Side-chain substitutions in a nanobody against a Burkholderiales ATPase

An arginine on a helix lay at the centre of the site, flanked by leucines and a pair of acidic residues. It belonged to the target, an ATPase with chaperone activity from Burkholderiales.

The target sequence, possibly one domain of the protein: MSDDQLTPLPESFLALLGGRPVRGQAAQAELRGRYELCEDLASTLVPSAQALLHDDGLTEEDVLWRCHLGLAQPASGLQPGEAGWVVRRLAELLNWPCPPLDEAA

The starting nanobody (VHH): EVQLVESGGGLVQPGGSLRLSCAASGFNFKYPIMSWVRQAPGKGLEWVATIDGLLMWIDYVDSVKGRFTISRDNAKKSLYLQMNSLRAEDTAVYYCAKIVPRRRSEFYRGQGTLVTVSS

Co-folded model of the target and the binder:
């Protein structure tokens, strides 16, 4: 058995559920699968974000908004709230300030 | 300055094919989300196809799925729309669009290229 299955999900990711309980092994496995997908996506975007910053003369904020725009499209396959979560996580991994993605936008 | 120049439109019979091209300049072509939008006579703008080469996805409006293909060539800074099995309702001015990241409803576009599908 992997100890990873006992590690609690981040509170920031659980907040996307809006307080709804997750019941049953299948639902809990799906939730963890969604988290791992989003975490892996944020990690995968790190080198792309750095390249956009350095090669294209964009600000850190512009790069994060560009990523959010693409992730928020239905064709990305992400569920509600996940695009914002991925971009906030990406900003953490890069040590960049995260703009208010859900403000007036 | 962002410049987008569409070409390849023309008159074609129903069932025919056209390939539209868009030459881009004034920005790093591989970075932005790019789309084709169209405007039929007397109508508003309709989104047709979008490509996000960074995140590796493509999407189409349902009415063109299976008939139209969006593609891009980063070396030539060009966006393409291959249109097959054309129908009269595809008649429109087609625009190449560069999506503005902070306000998804805003985009840069060129002057457009007219596609007329008629017998």
């Amino acid at each position: 058995m992997s100890d990873d299955q006992l590690t609690p999900l981040p509170e920031s990711f659980l907040a996307l559920l809006g307080g709804r309980p997750v019941r049953g092994q299948a639902a809990q496995a799906e939730l963890r699968g969604r988290y791992e997908l989003c975490e892996d996506l944020a990690s995968t975007l790190v080198p792309s974000a750095q390249a956009l910053l350095h090669d294209d003369g964009l600000t850190e904020e512009d790069v994060l908004w560009r990523c959010h725009l693409g992730l928020a499209q239905p064709a990305s396959g992400l569920q509600p709230g996940e695009a914002g979560w991925v971009v906030r996580r990406l900003a953490e991994l890069l040590n960049w300030p995260c703009p208010p993605l859900d403000e007036a936008a | 300055e962002v410049q987008l120049v569409e070409s390849g439109g023309g008159l074609v019979q129903p069932g025919g094919s056209l390939r539209l091209s868009c030459a881009a300049s004034g920005f790093n072509f591989k970075y932005p989300i790019m789309s084709w939008v169209r405007q039929a006579p007397g109508k508003g703008l309709e989104w047709v196809a979008t490509i996000d080469g960074l995140l590796m996805w493509i999407d189409y409006v349902d009415s063109v799925k299976g008939r139209f293909t969006i593609s891009r060539d980063n070396a030539k800074k060009s966006l393409y729309l291959q249109m097959n099995s054309l129908r009269a309702e595809d008649t429109a001015v087609y625009y190449c669009a560069k999506i503005v990241p902070r306000r998804r409803s805003e985009f840069y576009r060129g002057q457009g290229t007219l596609v007329t599908v008629s017998s």

All structures and effects on binding were computed by a predictive model, and none was measured. Residues are numbered sequentially along each chain, without an antibody numbering scheme.

In the starting model, that arginine, target R66, formed a salt bridge with binder D52 and a hydrogen bond with the backbone of Y31, while binder I33, L54 and P101 packed around it. In CDR2, L55 and W57 covered target G70, and in CDR3, R102 paired with target E61 and D62. Each mutant was made from, and compared with, the parent sequence, meaning the best design up to that point. All substitutions were in the binder.

1. Y31W, D52Y and I99V together were predicted to be severely damaging. Y31 had rested against target L52, D52 had paired with target R66, and I99 had touched target L69. The mutant could not be placed reliably. A neutral tyrosine cannot keep the salt bridge, which is a plausible cause, although the three effects were not separated.

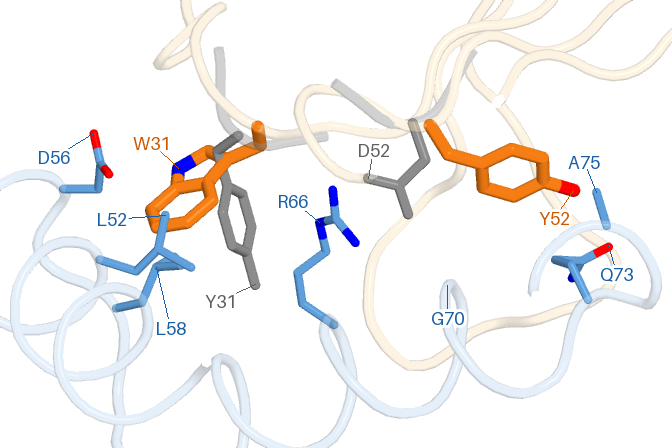
Y31W and D52Y overlaid on the parent pose near target L52, R66 and G70, with old side chains in gray, new ones in orange and target residues in blue. These views use one predicted model apiece and draw its polar contacts as dashes; the discussion ignores those that don't recur across predictions.

2. L54V gave a poorer predicted binder. L54 in CDR2 had packed against target R66, and the valine mutant's position on the target was uncertain. Valine is still hydrophobic, but it is shorter and branches closer to the backbone, so it may have failed to reach the arginine.

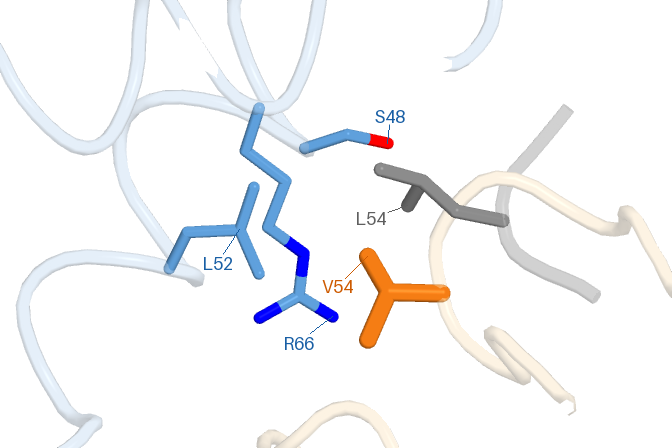
L54V beside target S48, L52 and R66.

3. The mutant carrying Y31E, I33Q and L54Y was expected to be a much weaker binder. The original side chains had supplied largely nonpolar packing against target L52, R66 and L69. No dependable complex emerged, but two polar replacements and a bulky ring probably suited that surface poorly.

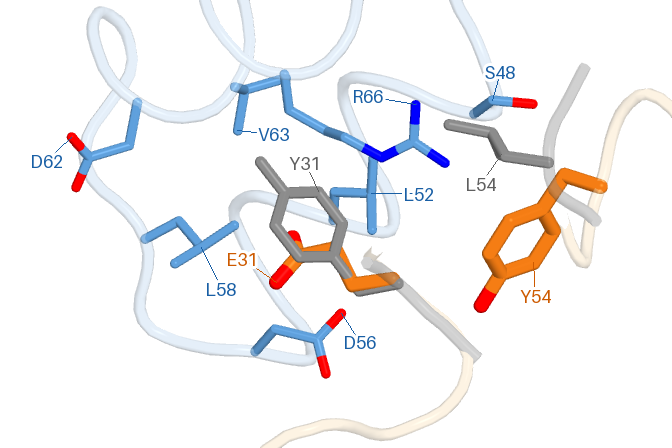
Y31E and L54Y superimposed on the parent pose, with target L52, D56, D62 and R66.

4. L54H was expected to hurt badly. The leucine's packing on target R66 gave way to an unresolved binding mode. Histidine is flat and more polar, and together with the valine result this suggested that both the shape and the hydrophobicity of leucine mattered here.

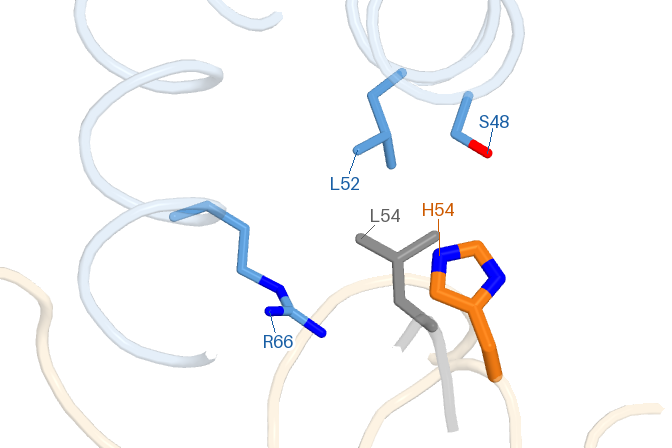
L54H laid onto the parent pose near target S48, L52 and R66.

5. Combining N28R, L55Y and R104F produced a far poorer predicted binder. L55 had nestled among target L45, G70 and L71, whereas N28 and R104 had only grazed target D56 and L69, respectively. Tyrosine may have fitted the leucine's hydrophobic niche badly, but with three substitutions and no trustworthy structure, this remained conjecture.

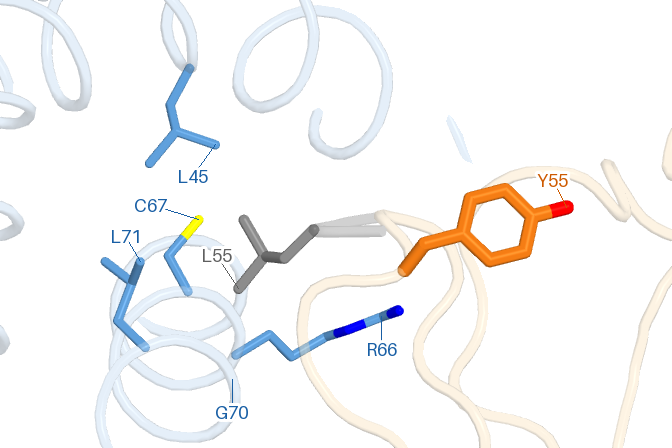
L55Y among target L45, C67, G70 and L71.

6. N28I with D52E was predicted to be highly damaging. N28 had sat at the rim near target D56, and D52 had held target R66. The model found no convincing placement for the mutant. Glutamate keeps the charge but adds a methylene group, which could have misaligned the salt bridge, though N28I may also have contributed.

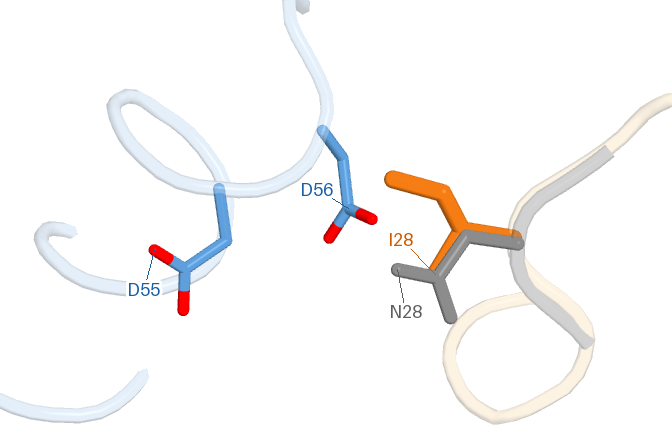
N28I overlaid on the parent pose beside target D55 and D56.

7. With Y31D, I33L and L54R, the nanobody was expected to be a far weaker binder. All three original residues had contacted target R66, and their replacements could not be located with confidence. An arginine at 54 would bring a positive charge close to R66, making repulsion one possible contributor.

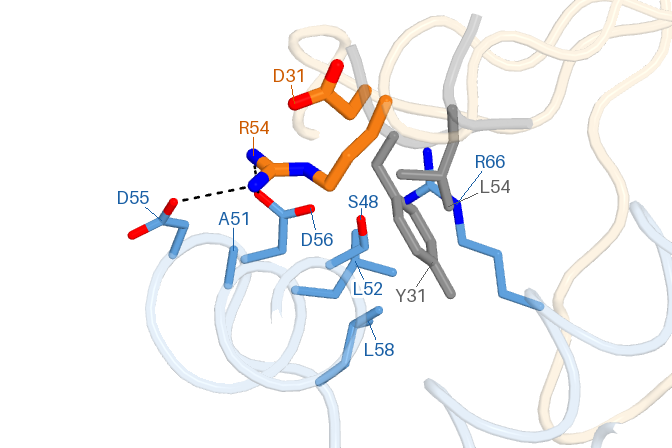
Y31D and L54R with target L52, D55, D56 and R66.

8. I33Y, D59N and R102K were jointly expected to hurt greatly. I33 had packed against target R66 and L69, D59 had touched target A75, and R102 had bridged target E61 and D62 while leaning on W65. The new arrangement was unclear. Tyrosine might have crowded the helix, and lysine spans two carboxylates less readily than arginine does.

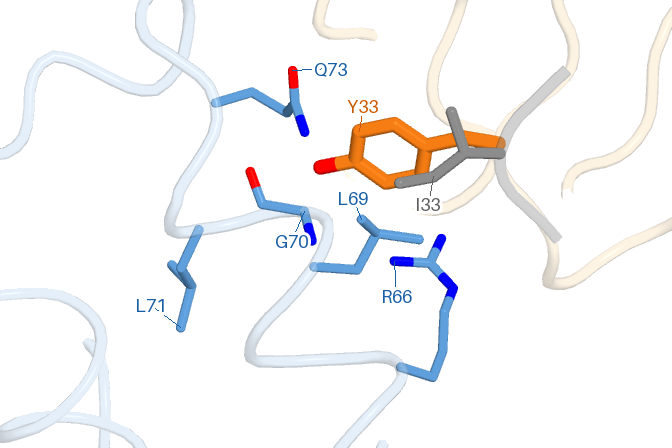
I33Y superimposed on the parent pose near target R66, L69 and G70.

9. D59L yielded a much poorer predicted binder. D59 in CDR2 had merely rested against target A75, yet the mutant had no well-defined position on the target. Leucine would seem a reasonable neighbour for alanine, so the contacts did not explain this result.

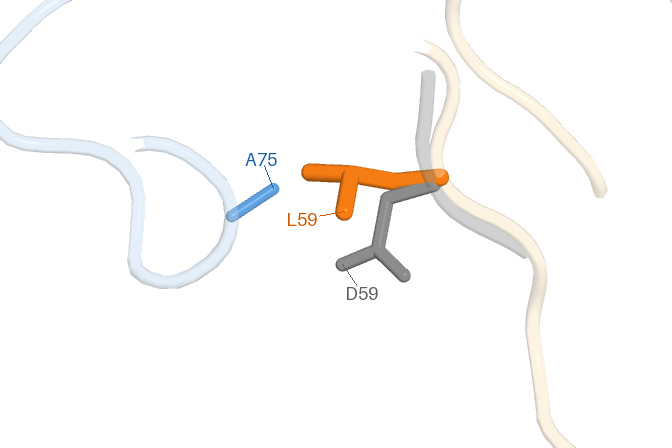
D59L laid onto the parent pose next to target A75.

10. I33L was predicted to be very damaging. I33 in CDR1 had lain across target R66 and L69, and its isomer gave no reliable complex. Since size and hydrophobicity hardly changed, isoleucine's branching near the backbone probably mattered. This substitution alone could also have accounted for the failure of mutant 7.

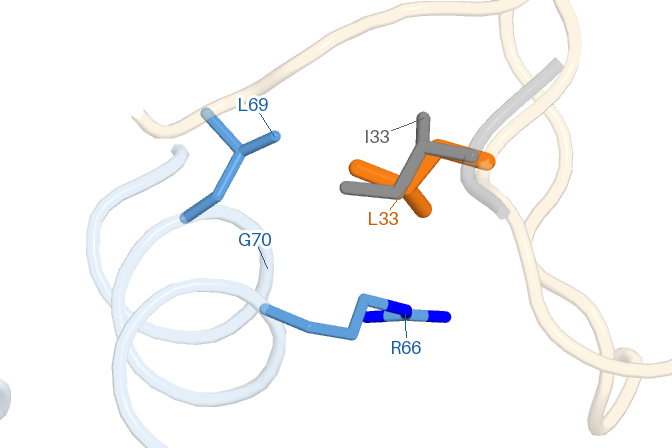
I33L overlaid on the parent pose with target R66, L69 and G70.

11. The I33Y, I58A and P101L mutant was expected to be a much weaker binder. I33 and P101 had both packed against target R66, while I58 had only brushed target A75. No credible new contacts could be read. The result fitted a need for isoleucine at 33, although losing the rigid proline could also have loosened CDR3.

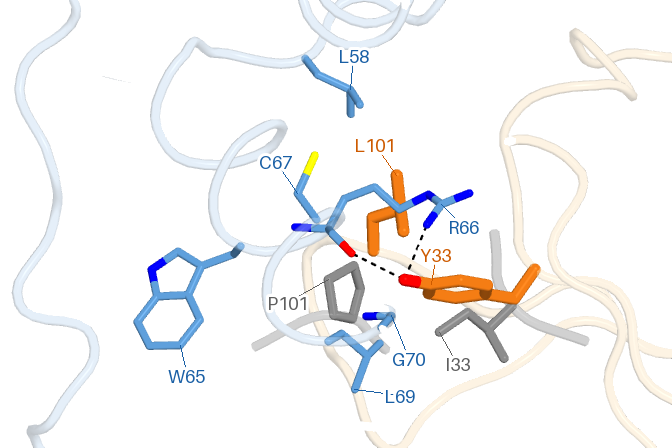
I33Y and P101L near target W65, R66, L69 and G70.

12. Y31W with I99W was predicted to be advantageous. W31 kept the contact with target L52 and the backbone hydrogen bond to R66, and also reached target A51. In CDR3, W99 retained the packing on target L69 and extended it to Q73. Either larger ring could have helped by covering more surface, and both entered the parent sequence.

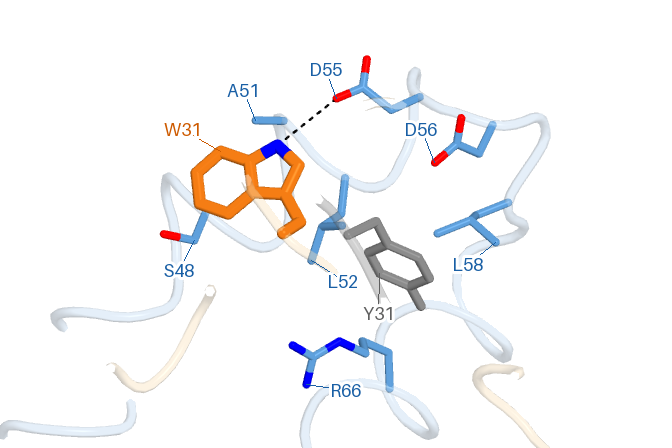
Y31W beside target S48, A51, L52 and R66.

13. The reversion W99I made a poorer predicted binder. Where tryptophan had covered target L69 and Q73, isoleucine only skimmed L69, and binder R102 lost its salt bridge to target E61 and its packing on W65. This isolated a benefit of W99, which may have both filled space and steadied the loop. The parent sequence kept it.

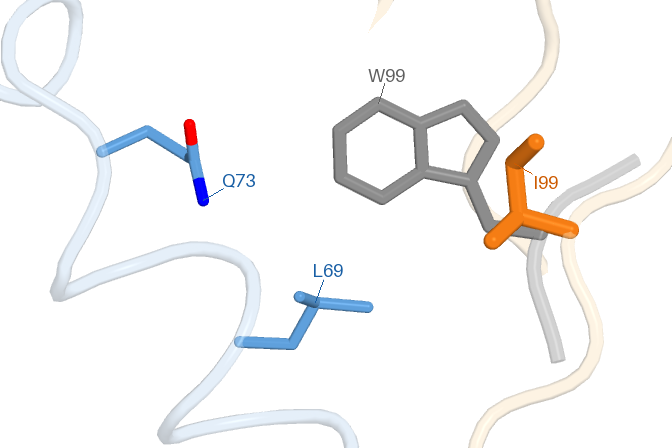
W99I with target L69 and Q73.

14. W31Y, P32A and M56G together were expected to help. Tyrosine made the same contacts with target A51, L52 and R66 as tryptophan had. Residue 32 still only grazed R66, residue 56 had no lasting target contact in either form, and binder R102 lost its pairing with target E61. The contacts therefore did not explain the gain, though altered loop flexibility might have. All three substitutions were carried forward.

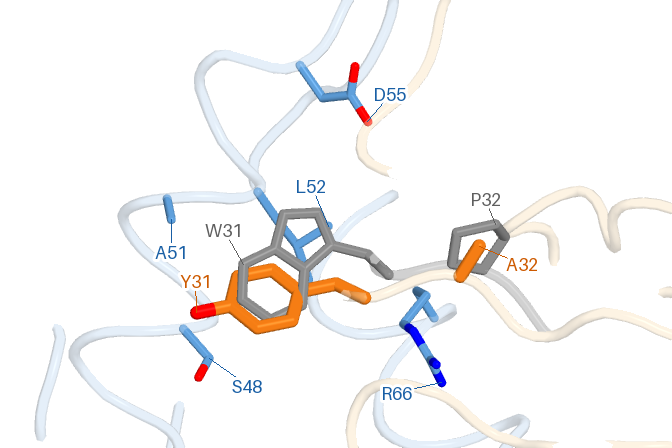
W31Y and P32A near target A51, L52 and R66.

15. V100A gave a better predicted binder. Neither valine nor alanine did more than brush target L69, but the neighbouring residues responded. Binder P101 gained a hydrogen bond between its backbone and that of target R66, and R102 recovered its salt bridge with target E61. The smaller side chain probably let CDR3 settle against the helix, and A100 joined the parent sequence.

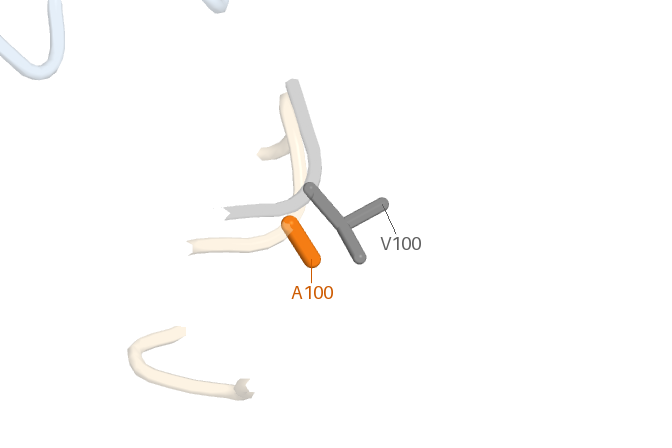
V100A, with no target residue near enough to be drawn.

16. The combination of L55F, A100D and P101V was expected to be a weaker binder. F55 added target C67 to the leucine's contacts, and D100 made no steady contact. V101 packed against target L58, D62 and R66 but lacked the proline's backbone hydrogen bond. Binder R104 gained a salt bridge to target D62 and packing on W65, while binder W57, D59 and W99 lost their packing on target G70, A75 and Q73, respectively. The new contacts apparently did not make up for those displaced.

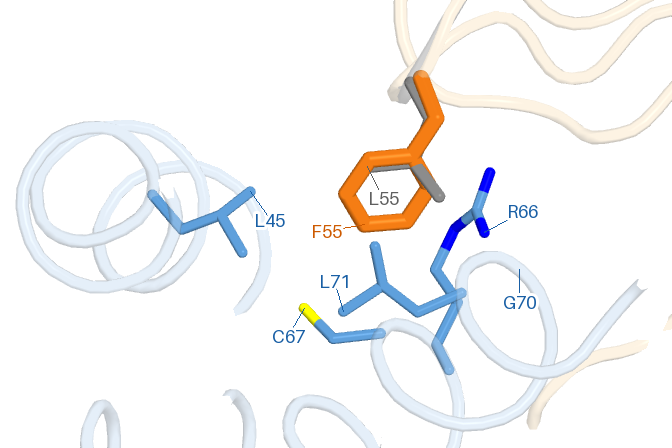
L55F among target L45, C67, G70 and L71.

17. N28Y with D59L was predicted to be severely damaging. In this parent sequence, N28 was hydrogen-bonded to target D55, and D59 still touched target A75. The mutant's binding mode was unresolved. Because D59L had been very unfavourable alone in mutant 9, little could be concluded about tyrosine at 28.

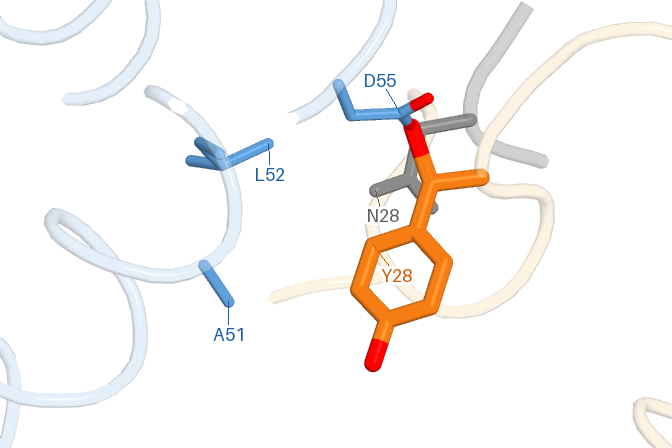
N28Y beside target A51, L52 and D55.

18. N28L, A32V and R103Y resulted in a far poorer predicted binder. N28 had bonded to target D55, while A32 and R103 had made only glancing contact with target R66 and L69, respectively. The model could not seat the mutant reliably. A leucine side chain cannot form hydrogen bonds, and valine might have crowded CDR1, but no single cause was isolated.

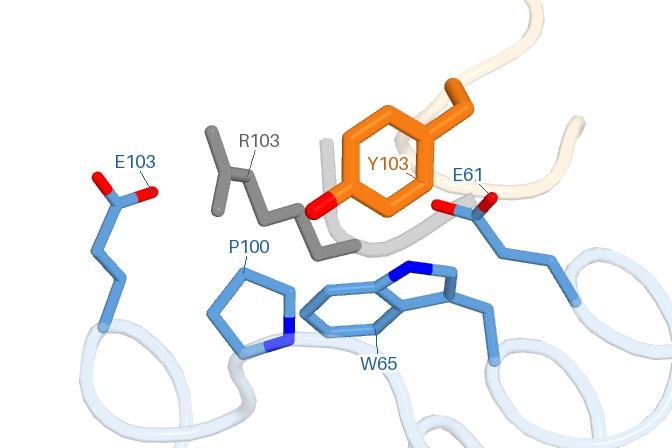
R103Y superimposed on the parent pose near target E61, W65, P100 and E103.

The best design overall was mutant 15, which differed from the start by P32A, M56G, I99W and V100A. It was a far better predicted binder than the starting nanobody, and its interface was modelled with confidence.

Its sequence: EVQLVESGGGLVQPGGSLRLSCAASGFNFKYAIMSWVRQAPGKGLEWVATIDGLLGWIDYVDSVKGRFTISRDNAKKSLYLQMNSLRAEDTAVYYCAKWAPRRRSEFYRGQGTLVTVSS

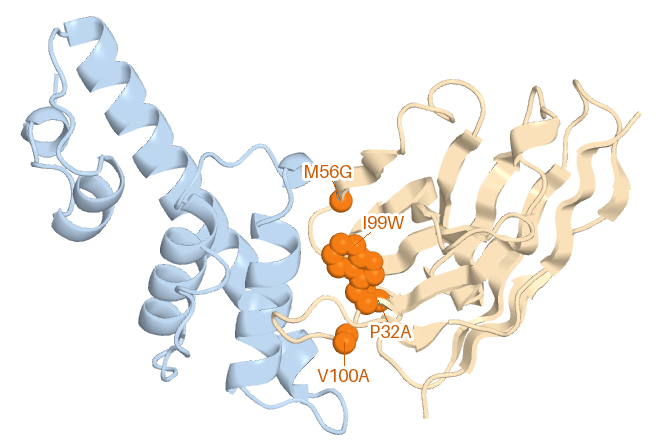
The whole final complex, with the target in pale blue, the binder in pale orange and the side chains that differ from the start as orange spheres.

The predictions favoured a binder that enclosed target R66 closely, with aspartate at 52 for the salt bridge, isoleucine at 33 and leucine at 54 for packing, and backbone hydrogen bonds from residue 31 and P101. Around this core, they favoured an aromatic ring at 31 against target A51 and L52, and tryptophan at 99 across target L69 and Q73. The best design also kept L55 against target L45 and L71, W57 over target G70, R102 between target E61 and D62, and N28 beside target D55, although none of these was varied alone. Away from the main contacts, small side chains were preferred: alanine at 100 and, less certainly, alanine at 32 and glycine at 56.

The clearest changes to avoid were those at binder I33, L54 and D59, where single substitutions, even conservative ones at 33 and 54, weakened predicted binding. Mutants that altered D52 or P101 also fared worse, though always alongside other substitutions. Extra contacts were favoured when they left the arrangement around the target's arginine intact.